# Fitting a minibinder to a zinc ribbon protein

The starting design is a helical minibinder of 86 residues, modelled with its second and third helices against a zinc ribbon protein from Frisingicoccus.

Target sequence: MALRLCKKCRKTVLSKAVQCPYCGNPMEQHEEEIICKINNVDYDFTEIYKKMMAIDKNNLEWSHSEEMLEIIWEVYDLTQVRGTSSFCIEAVETGMLPSEYNAMTVEEWNEQVKKSTQNHVIIKCPYCGSIDVKKIFFGGFAQKQWHCKKCRSDF

Starting binder: GKMDEARRVAKKYLPSSVTDEQVDELVDNNVGITRRLLEQRPEYSDARMVRTLVRHLQLIFIDKGLDVSYEDTEKIAKALLAAAKA

Structure prediction before any mutation:
């Protein structure tokens, strides 16, 4: 059951309500609230999502545009997690925000690589299964830090 | 040339843990992006482009756990812009 606040009385009402059952305030046409859980903390992305959907994807280099950088910095300022560039870019590309996102820190990534070396765990391309992969360090904003040399995908 | 100068500047201001291959990767990728932005965004002044590059680079450094000051990032950004315009 989805809930939202009445703007006048601040009581929680059904998101479908056309009128607040407590104070009678006409509820504006319900706007979909976009909530993302990032590293187990809920964030209201409703206004950020609107900015994301306003990005003109027909503009070449849209992902490096000033408008996109403003969105990415806003998300970083809000969440204080790393890897928000790839999160935002993927959201613009797909038109969708996930309900949950677990950002991997640089420390967590380095620990995963160390464990794979120590325990003979091999990093495999999730698309073709090849172990012929290399770590890319400055390849972009994405949390994608591996390049598959066989199928040339990044993950 | 200007690409070599950008590599020297980046190597100077990046932490010593960054390899020469990684410096080349950073410079090559970001000069390429800058050139395309200059072509696509003729209204961007040099100052606007530098500010955009600094903000872009700062996000990269945050994601990689690299401690690079805003001032040092700006020096790298100016070198990247100079290389992109060469």
């Amino acid at each position: 059951m989805a809930l939202r606040l009445c703007k006048k009385c601040r009581k929680t009402v059904l998101s479908k309500a056309v009128q607040c059952p407590y104070c009678g305030n006409p509820m504006e046409q319900h706007e979909e609230e976009i909530i993302c859980k990032i590293n187990n903390v809920d964030y209201d992305f409703t206004e950020i999502y609107k900015k994301m959907m306003a990005i003109d994807k027909n503009n070449l280099e849209w992902s490096h545009s000033e408008e996109m950088l403003e969105i990415i910095w806003e998300v970083y300022d809000l969440t204080q997690v790393r890897g928000t560039s790839s999160f935002c870019i993927e959201a613009v590309e797909t038109g969708m925000l996930p309900s949950e996102y677990n950002a991997m820190t640089v420390e967590e990534w380095n620990e995963q690589v160390k464990k794979s070396t120590q325990n003979h765990v091999i990093i495999k391309c999730p698309y073709c299964g090849s172990i012929d992969v290399k770590k890319i360090f400055f390849g972009g904003f994405a949390q994608k830090q591996w390049h598959c040399k066989k199928c040339r995908s990044d993950f | 040339g200007k690409m070599d100068e950008a590599r020297r500047v980046a190597k100077k201001y990046l932490p010593s843990s960054v390899t020469d291959e990684q410096v080349d990767e950073l410079v090559d990728n970001n000069v390429g992006i800058t050139r395309r932005l200059l072509e696509q965004r003729p209204e961007y002044s040099d100052a606007r482009m530098v500010r955009t590059l600094v903000r872009h680079l700062q996000l990269i450094f945050i994601d990689k756990g690299l401690d690079v000051s805003y001032e040092d990032t700006e020096k790298i950004a100016k070198a990247l812009l100079a290389a992109a315009k060469a």

The binder's helix 3 lies along the target helix bearing Glu66, Leu69, Glu70 and Trp73. Its helix 2 runs from the target's Phe137–Phe138 loop to Glu61 and His64. All structures and binding outcomes here are computational estimates, and none has been measured. Each variant is built on the best design so far, the current lead, and compared with it.

## The central helix and its flanks

What does R55M do in the middle of helix 3? Predicted binding improves, making this the current lead. The binder's Arg55 formed a salt bridge with target Glu70. Met55 keeps the contacts with Trp73 and rests against Leu69 and Glu70, while binder Arg51 takes over the bridge. A flexible nonpolar chain seems to suit this spot.

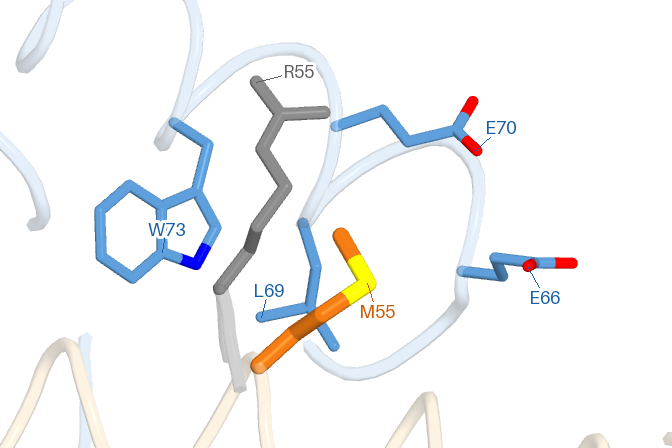
R55M, with the old side chain gray, the new one orange, and target Glu66, Leu69, Glu70 and Trp73 blue. Here and below, any dashes link polar atoms that lie close in one sampled model; the description keeps to bonds found in a majority of the models.

How do I33S and I62M fare together? The variant is far inferior by the score. In the lead, Ile33 touches target His64, and Ile62 meets Trp73 and Tyr76. Weaker nonpolar packing may be responsible, but the variant cannot be placed reliably, and neither mutation is isolated.

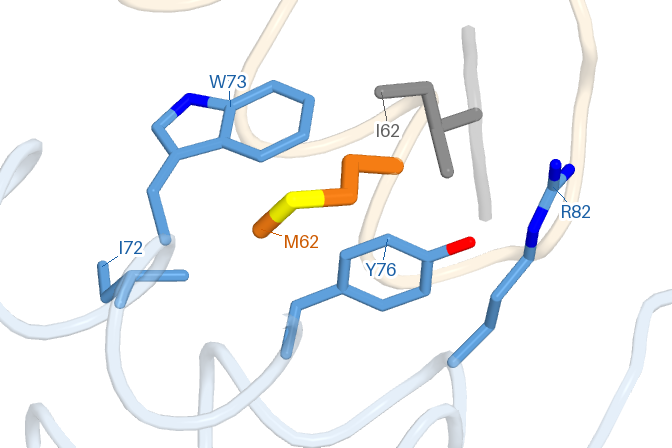
I62M beside target Ile72, Trp73, Tyr76 and Arg82.

What about combining R41K, Y44W, L59F and K64F? Predicted binding is sharply reduced. The lead's Arg41 only grazes the target, but Tyr44 contacts Glu66, Leu59 sits against Ile72, Trp73 and Phe141, and Lys64 hydrogen-bonds to Phe137's backbone. Larger rings might crowd these sites, though there is no dependable pose to check.

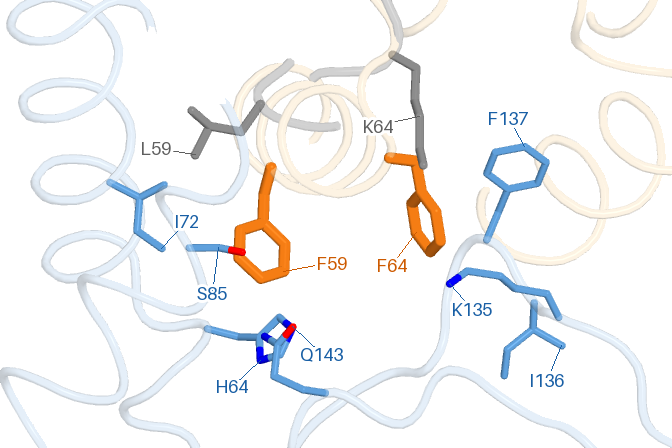
L59F and K64F among target residues including His64, Ile72 and Phe137.

What follows from reversing a charge with E25R? This variant scores as far inferior. The binder's Glu25 hydrogen-bonds to the backbone of target Phe137 and Phe138. Arginine's side chain cannot accept hydrogen bonds, a plausible cause, although its placement is uncertain.

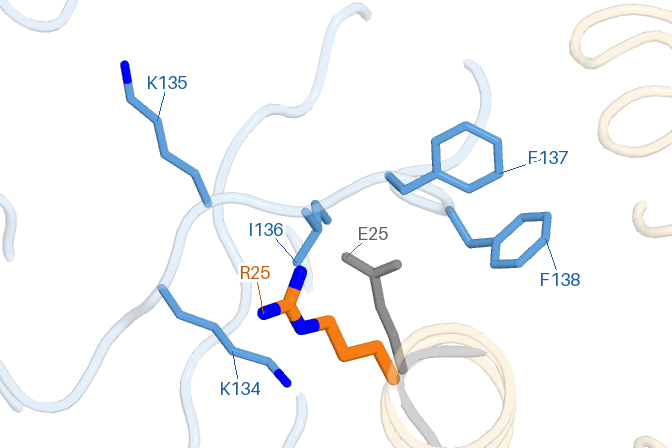
E25R, laid onto the earlier design's pose, beside target Lys134 through Phe138.

## Around the target's His64 and nearby glutamates

How does L37Q change things on helix 2? It is superior by the score and is carried forward. Binder Leu37 leaned on target Glu61 and His64. Gln37 stays against His64 and adds a hydrogen bond to its backbone, which may explain the gain.

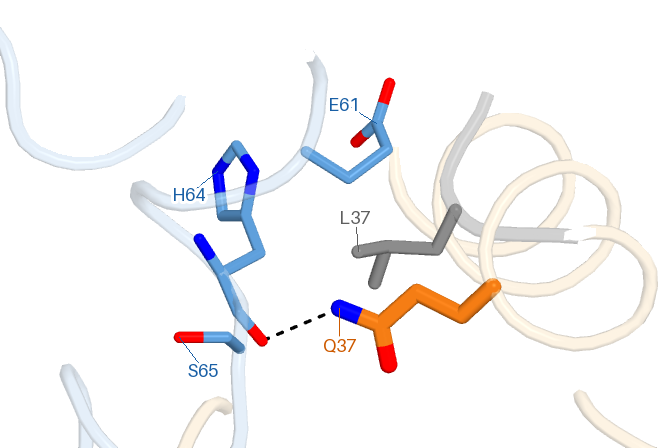
L37Q beside target Glu61, His64 and Ser65.

And Q37M at the same position? Predicted binding is reduced, so Gln37 stays. Methionine still touches target His64 but loses the backbone bond, and binder His56 loses its own His64 contact. With both leucine and methionine trailing glutamine, the amide appears useful here.

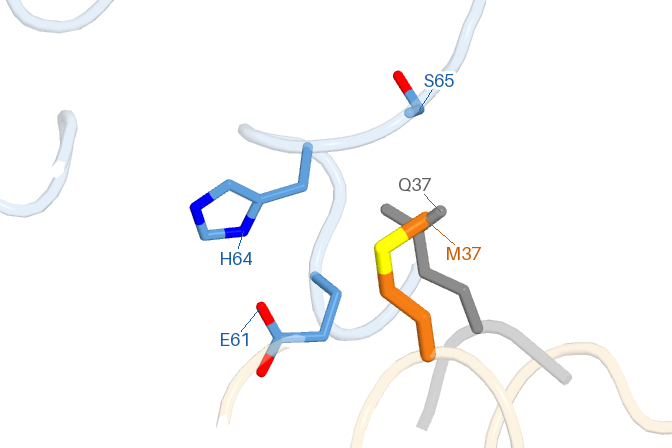
Q37M with target Glu61, His64 and Ser65.

What happens with R51E on helix 3? Predicted binding is greatly reduced. The binder's Arg51 bridges target Glu66 and Glu70, whereas Glu51 finds no lasting partner, and binder Met55 slips off Leu69 and Glu70. The two target acids probably repel a third.

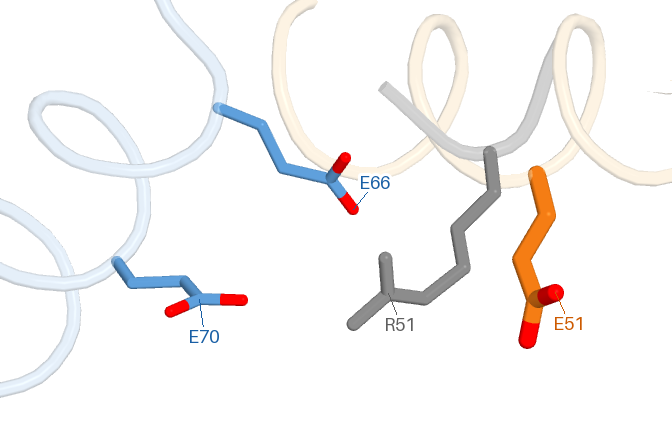
R51E near target Glu66 and Glu70.

Where do R36K and R41Y take the design? The result is far inferior by the score. The binder's Arg36 and loop residue Arg41 form salt bridges with target Glu61 and Glu67, respectively. Lys36 merely touches Glu61, while Tyr41 hydrogen-bonds to Asn59 and meets Ser65. Losing both bridges may outweigh these new contacts, but each mutation's share is unknown.

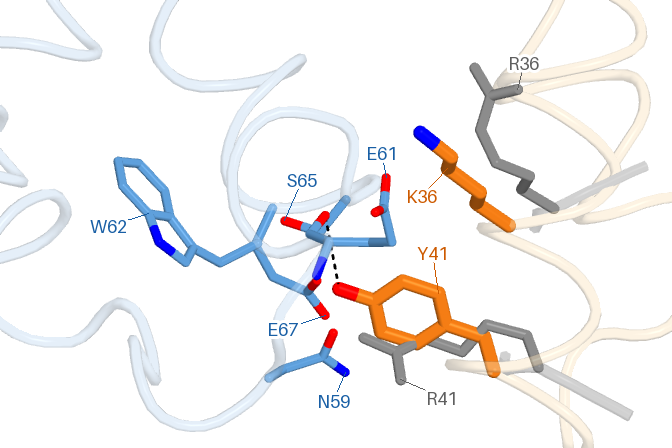
R41Y and R36K with target Asn59, Glu61, Trp62, Ser65 and Glu67.

What if I33V and R51G shorten two side chains? Predicted binding is strongly reduced. Binder Val33 preserves the contact with target His64, but Gly51 gives up the bridges to Glu66 and Glu70, and glycine can loosen a helix. The R51E result makes position 51 the likelier cause, without clearing Val33.

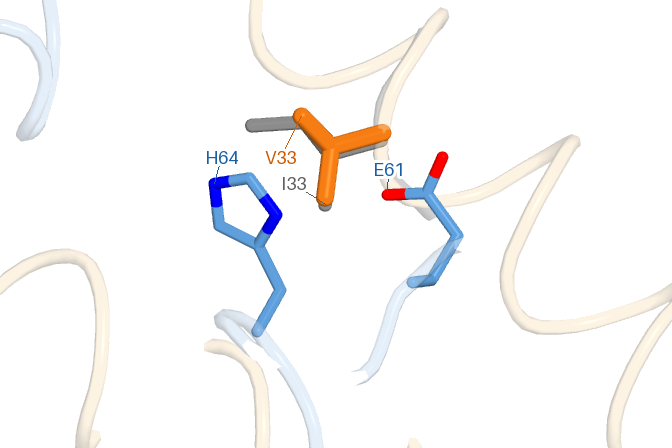
I33V beside target Glu61 and His64.

How does R36H perform alone? It is inferior by the score. Binder His36 still lies against target Glu61, but the salt bridge disappears. Histidine is shorter than arginine and mostly neutral. Since lysine also missed this bridge, arginine's reach and shape may matter alongside its charge.

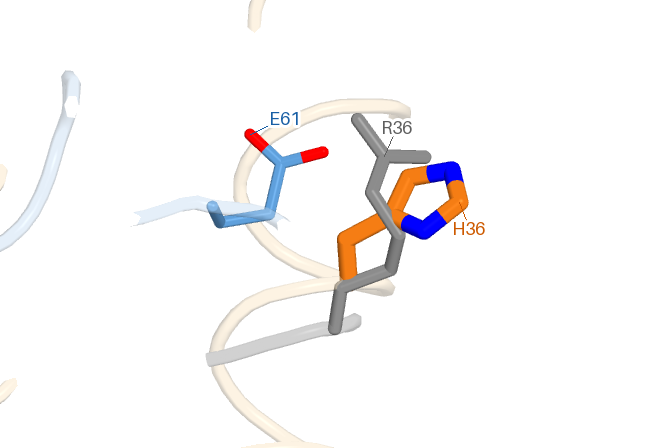
R36H next to target Glu61.

## The Phe138 loop and the helix contacts

What comes of T52I with K64V, both on helix 3? Predicted binding is improved, and both join the current lead. Binder Thr52 hardly reached the target, whereas Ile52 rests on Glu66. Val64 loses lysine's bond to the target backbone yet remains against Phe137 and Phe138. Nonpolar chains may fit one or both sites better.

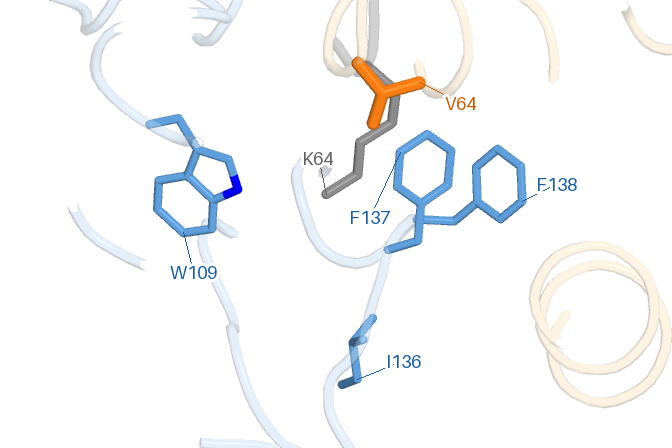
K64V with target Trp109, Ile136, Phe137 and Phe138.

How does the pair V18W and D63V compare? By the score, it is far inferior. The binder's loop residue Val18 touches target Phe138, but Trp18 holds no consistent contact. Valine's side chain cannot hydrogen-bond, and Asp63's bonds to target Arg82, Gly83 and Ser85 give way to a contact with Gln143. The binder also shifts, and either mutation could be responsible.

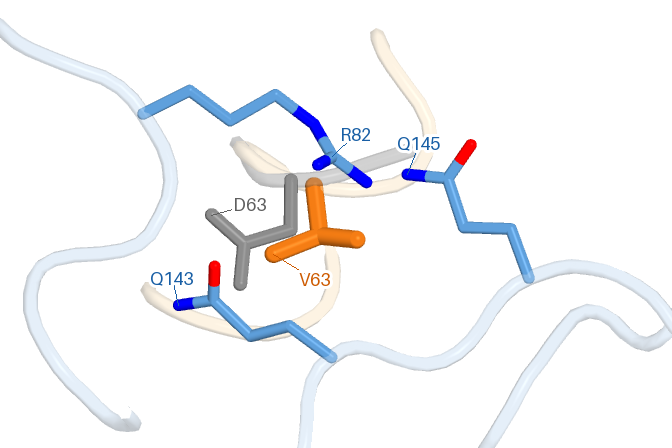
D63V, with the old binder laid onto the new pose, near target Arg82, Gln143 and Gln145.

What do E25Q, Q40L, H56M and V64M do as a set? The variant is superior by the score and becomes the current lead. Gln25 keeps glutamate's bonds to the target backbone and adds one to Lys135, plausibly because an amide both donates and accepts. Leu40 trades a hydrogen bond with target Asn59 for contact with Leu60.

Met56 retains target Leu69 and Phe141 but leaves His64, and Met64 exchanges Phe137 for Trp109 and Gly139 while keeping Phe138. The gain belongs to the set, and comes despite binder Gln37 losing its bond to His64.

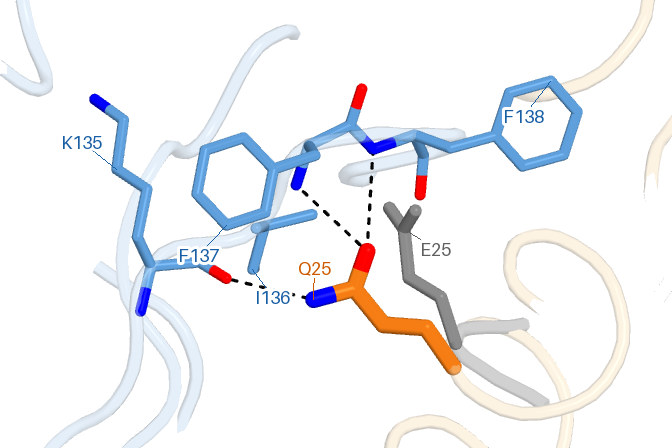
E25Q, with the old binder laid onto the new pose, beside target Lys135 through Phe138.

What does an aromatic ring bring in M55F? Predicted binding is reduced. Binder Phe55 keeps the backbone hydrogen bond to target Trp73 but loses methionine's packing against Leu69, Glu70 and Trp73. A rigid ring probably follows this surface less well.

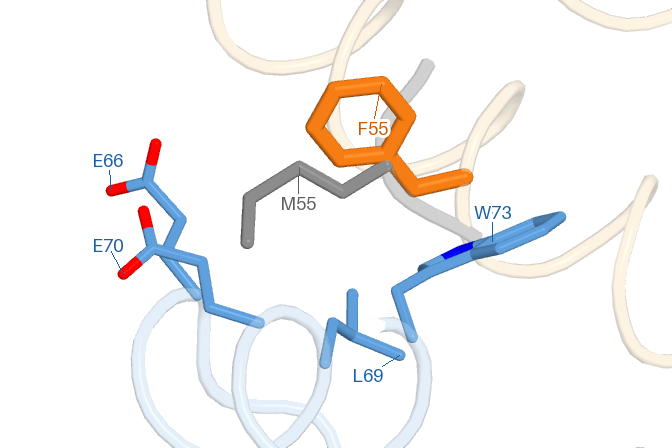
M55F with target Glu66, Leu69, Glu70 and Trp73.

How do Q22R and Q25E play out on helix 2? They leave predicted binding much reduced. Like Gln22, binder Arg22 touches target Phe138, and it adds a bond to Gln145, but it sits near the positive Lys135. Glu25 lacks glutamine's bonds to the target backbone, and the pose moves. Repulsion may contribute, since earlier leads tolerated Glu25, though the two effects cannot be separated.

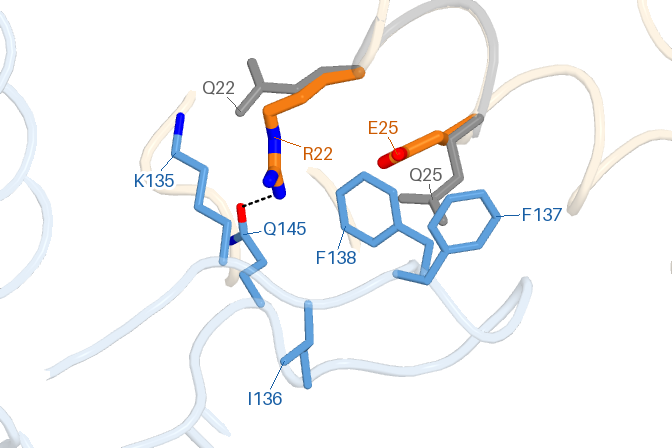
Q25E and Q22R, with the old binder laid onto the new pose, near target Lys135, Phe138 and Gln145.

What is the effect of R48N on helix 3? The variant is inferior by the score. Binder Arg48 forms a salt bridge with target Glu66, which the shorter, neutral Asn48 scarcely reaches. That charge pair seems worth keeping even with Arg51 nearby.

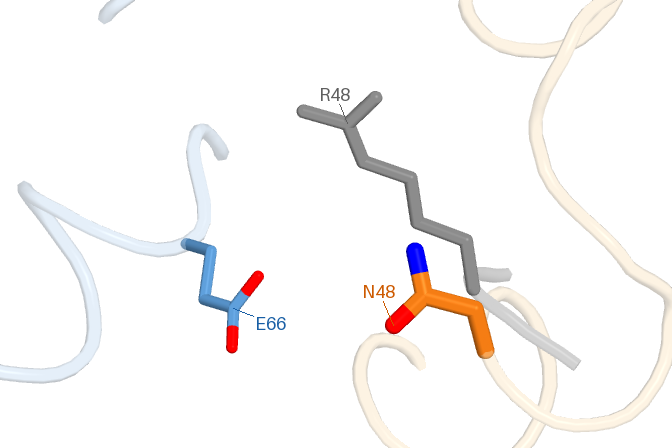
R48N beside target Glu66.

## The interface as a whole

The best design carries E25Q, L37Q, Q40L, T52I, R55M, H56M and K64M. It is far superior to the start by the score, and its interface is predicted with confidence.

Final binder: GKMDEARRVAKKYLPSSVTDEQVDQLVDNNVGITRRQLELRPEYSDARMVRILVMMLQLIFIDMGLDVSYEDTEKIAKALLAAAKA

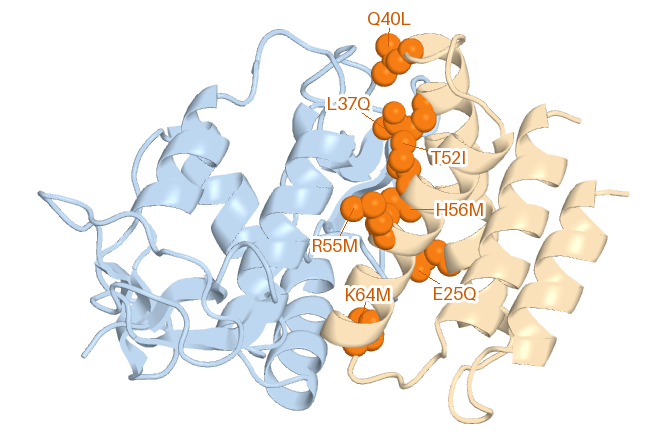
The final complex, with the target pale blue, the binder pale orange and side chains that differ from the start as orange spheres.

The predictions favor a nonpolar, nonaromatic center on helix 3. The binder's Met55, Met56, Leu59 and Ile62 cover the target's Leu69, Ile72, Trp73, Tyr76 and Phe141, with Ile52 and Met64 extending that face. Beside it, they favor binder arginines at 48 and 51 for target Glu66, and at 36 for Glu61.

Exposed target backbone appears to want polar partners: binder Gln25 for the Lys135–Phe138 stretch and Asp63 for Gly83. Glutamine is also preferred at 37, although its bond is absent from the final model.

The predictions argue against reversing the binder's original charge at 25 or 51, replacing those three arginines, or putting phenylalanine at 55. Tryptophan at 18, arginine at 22 and valine at 63 also warrant caution, though each appears only alongside another mutation.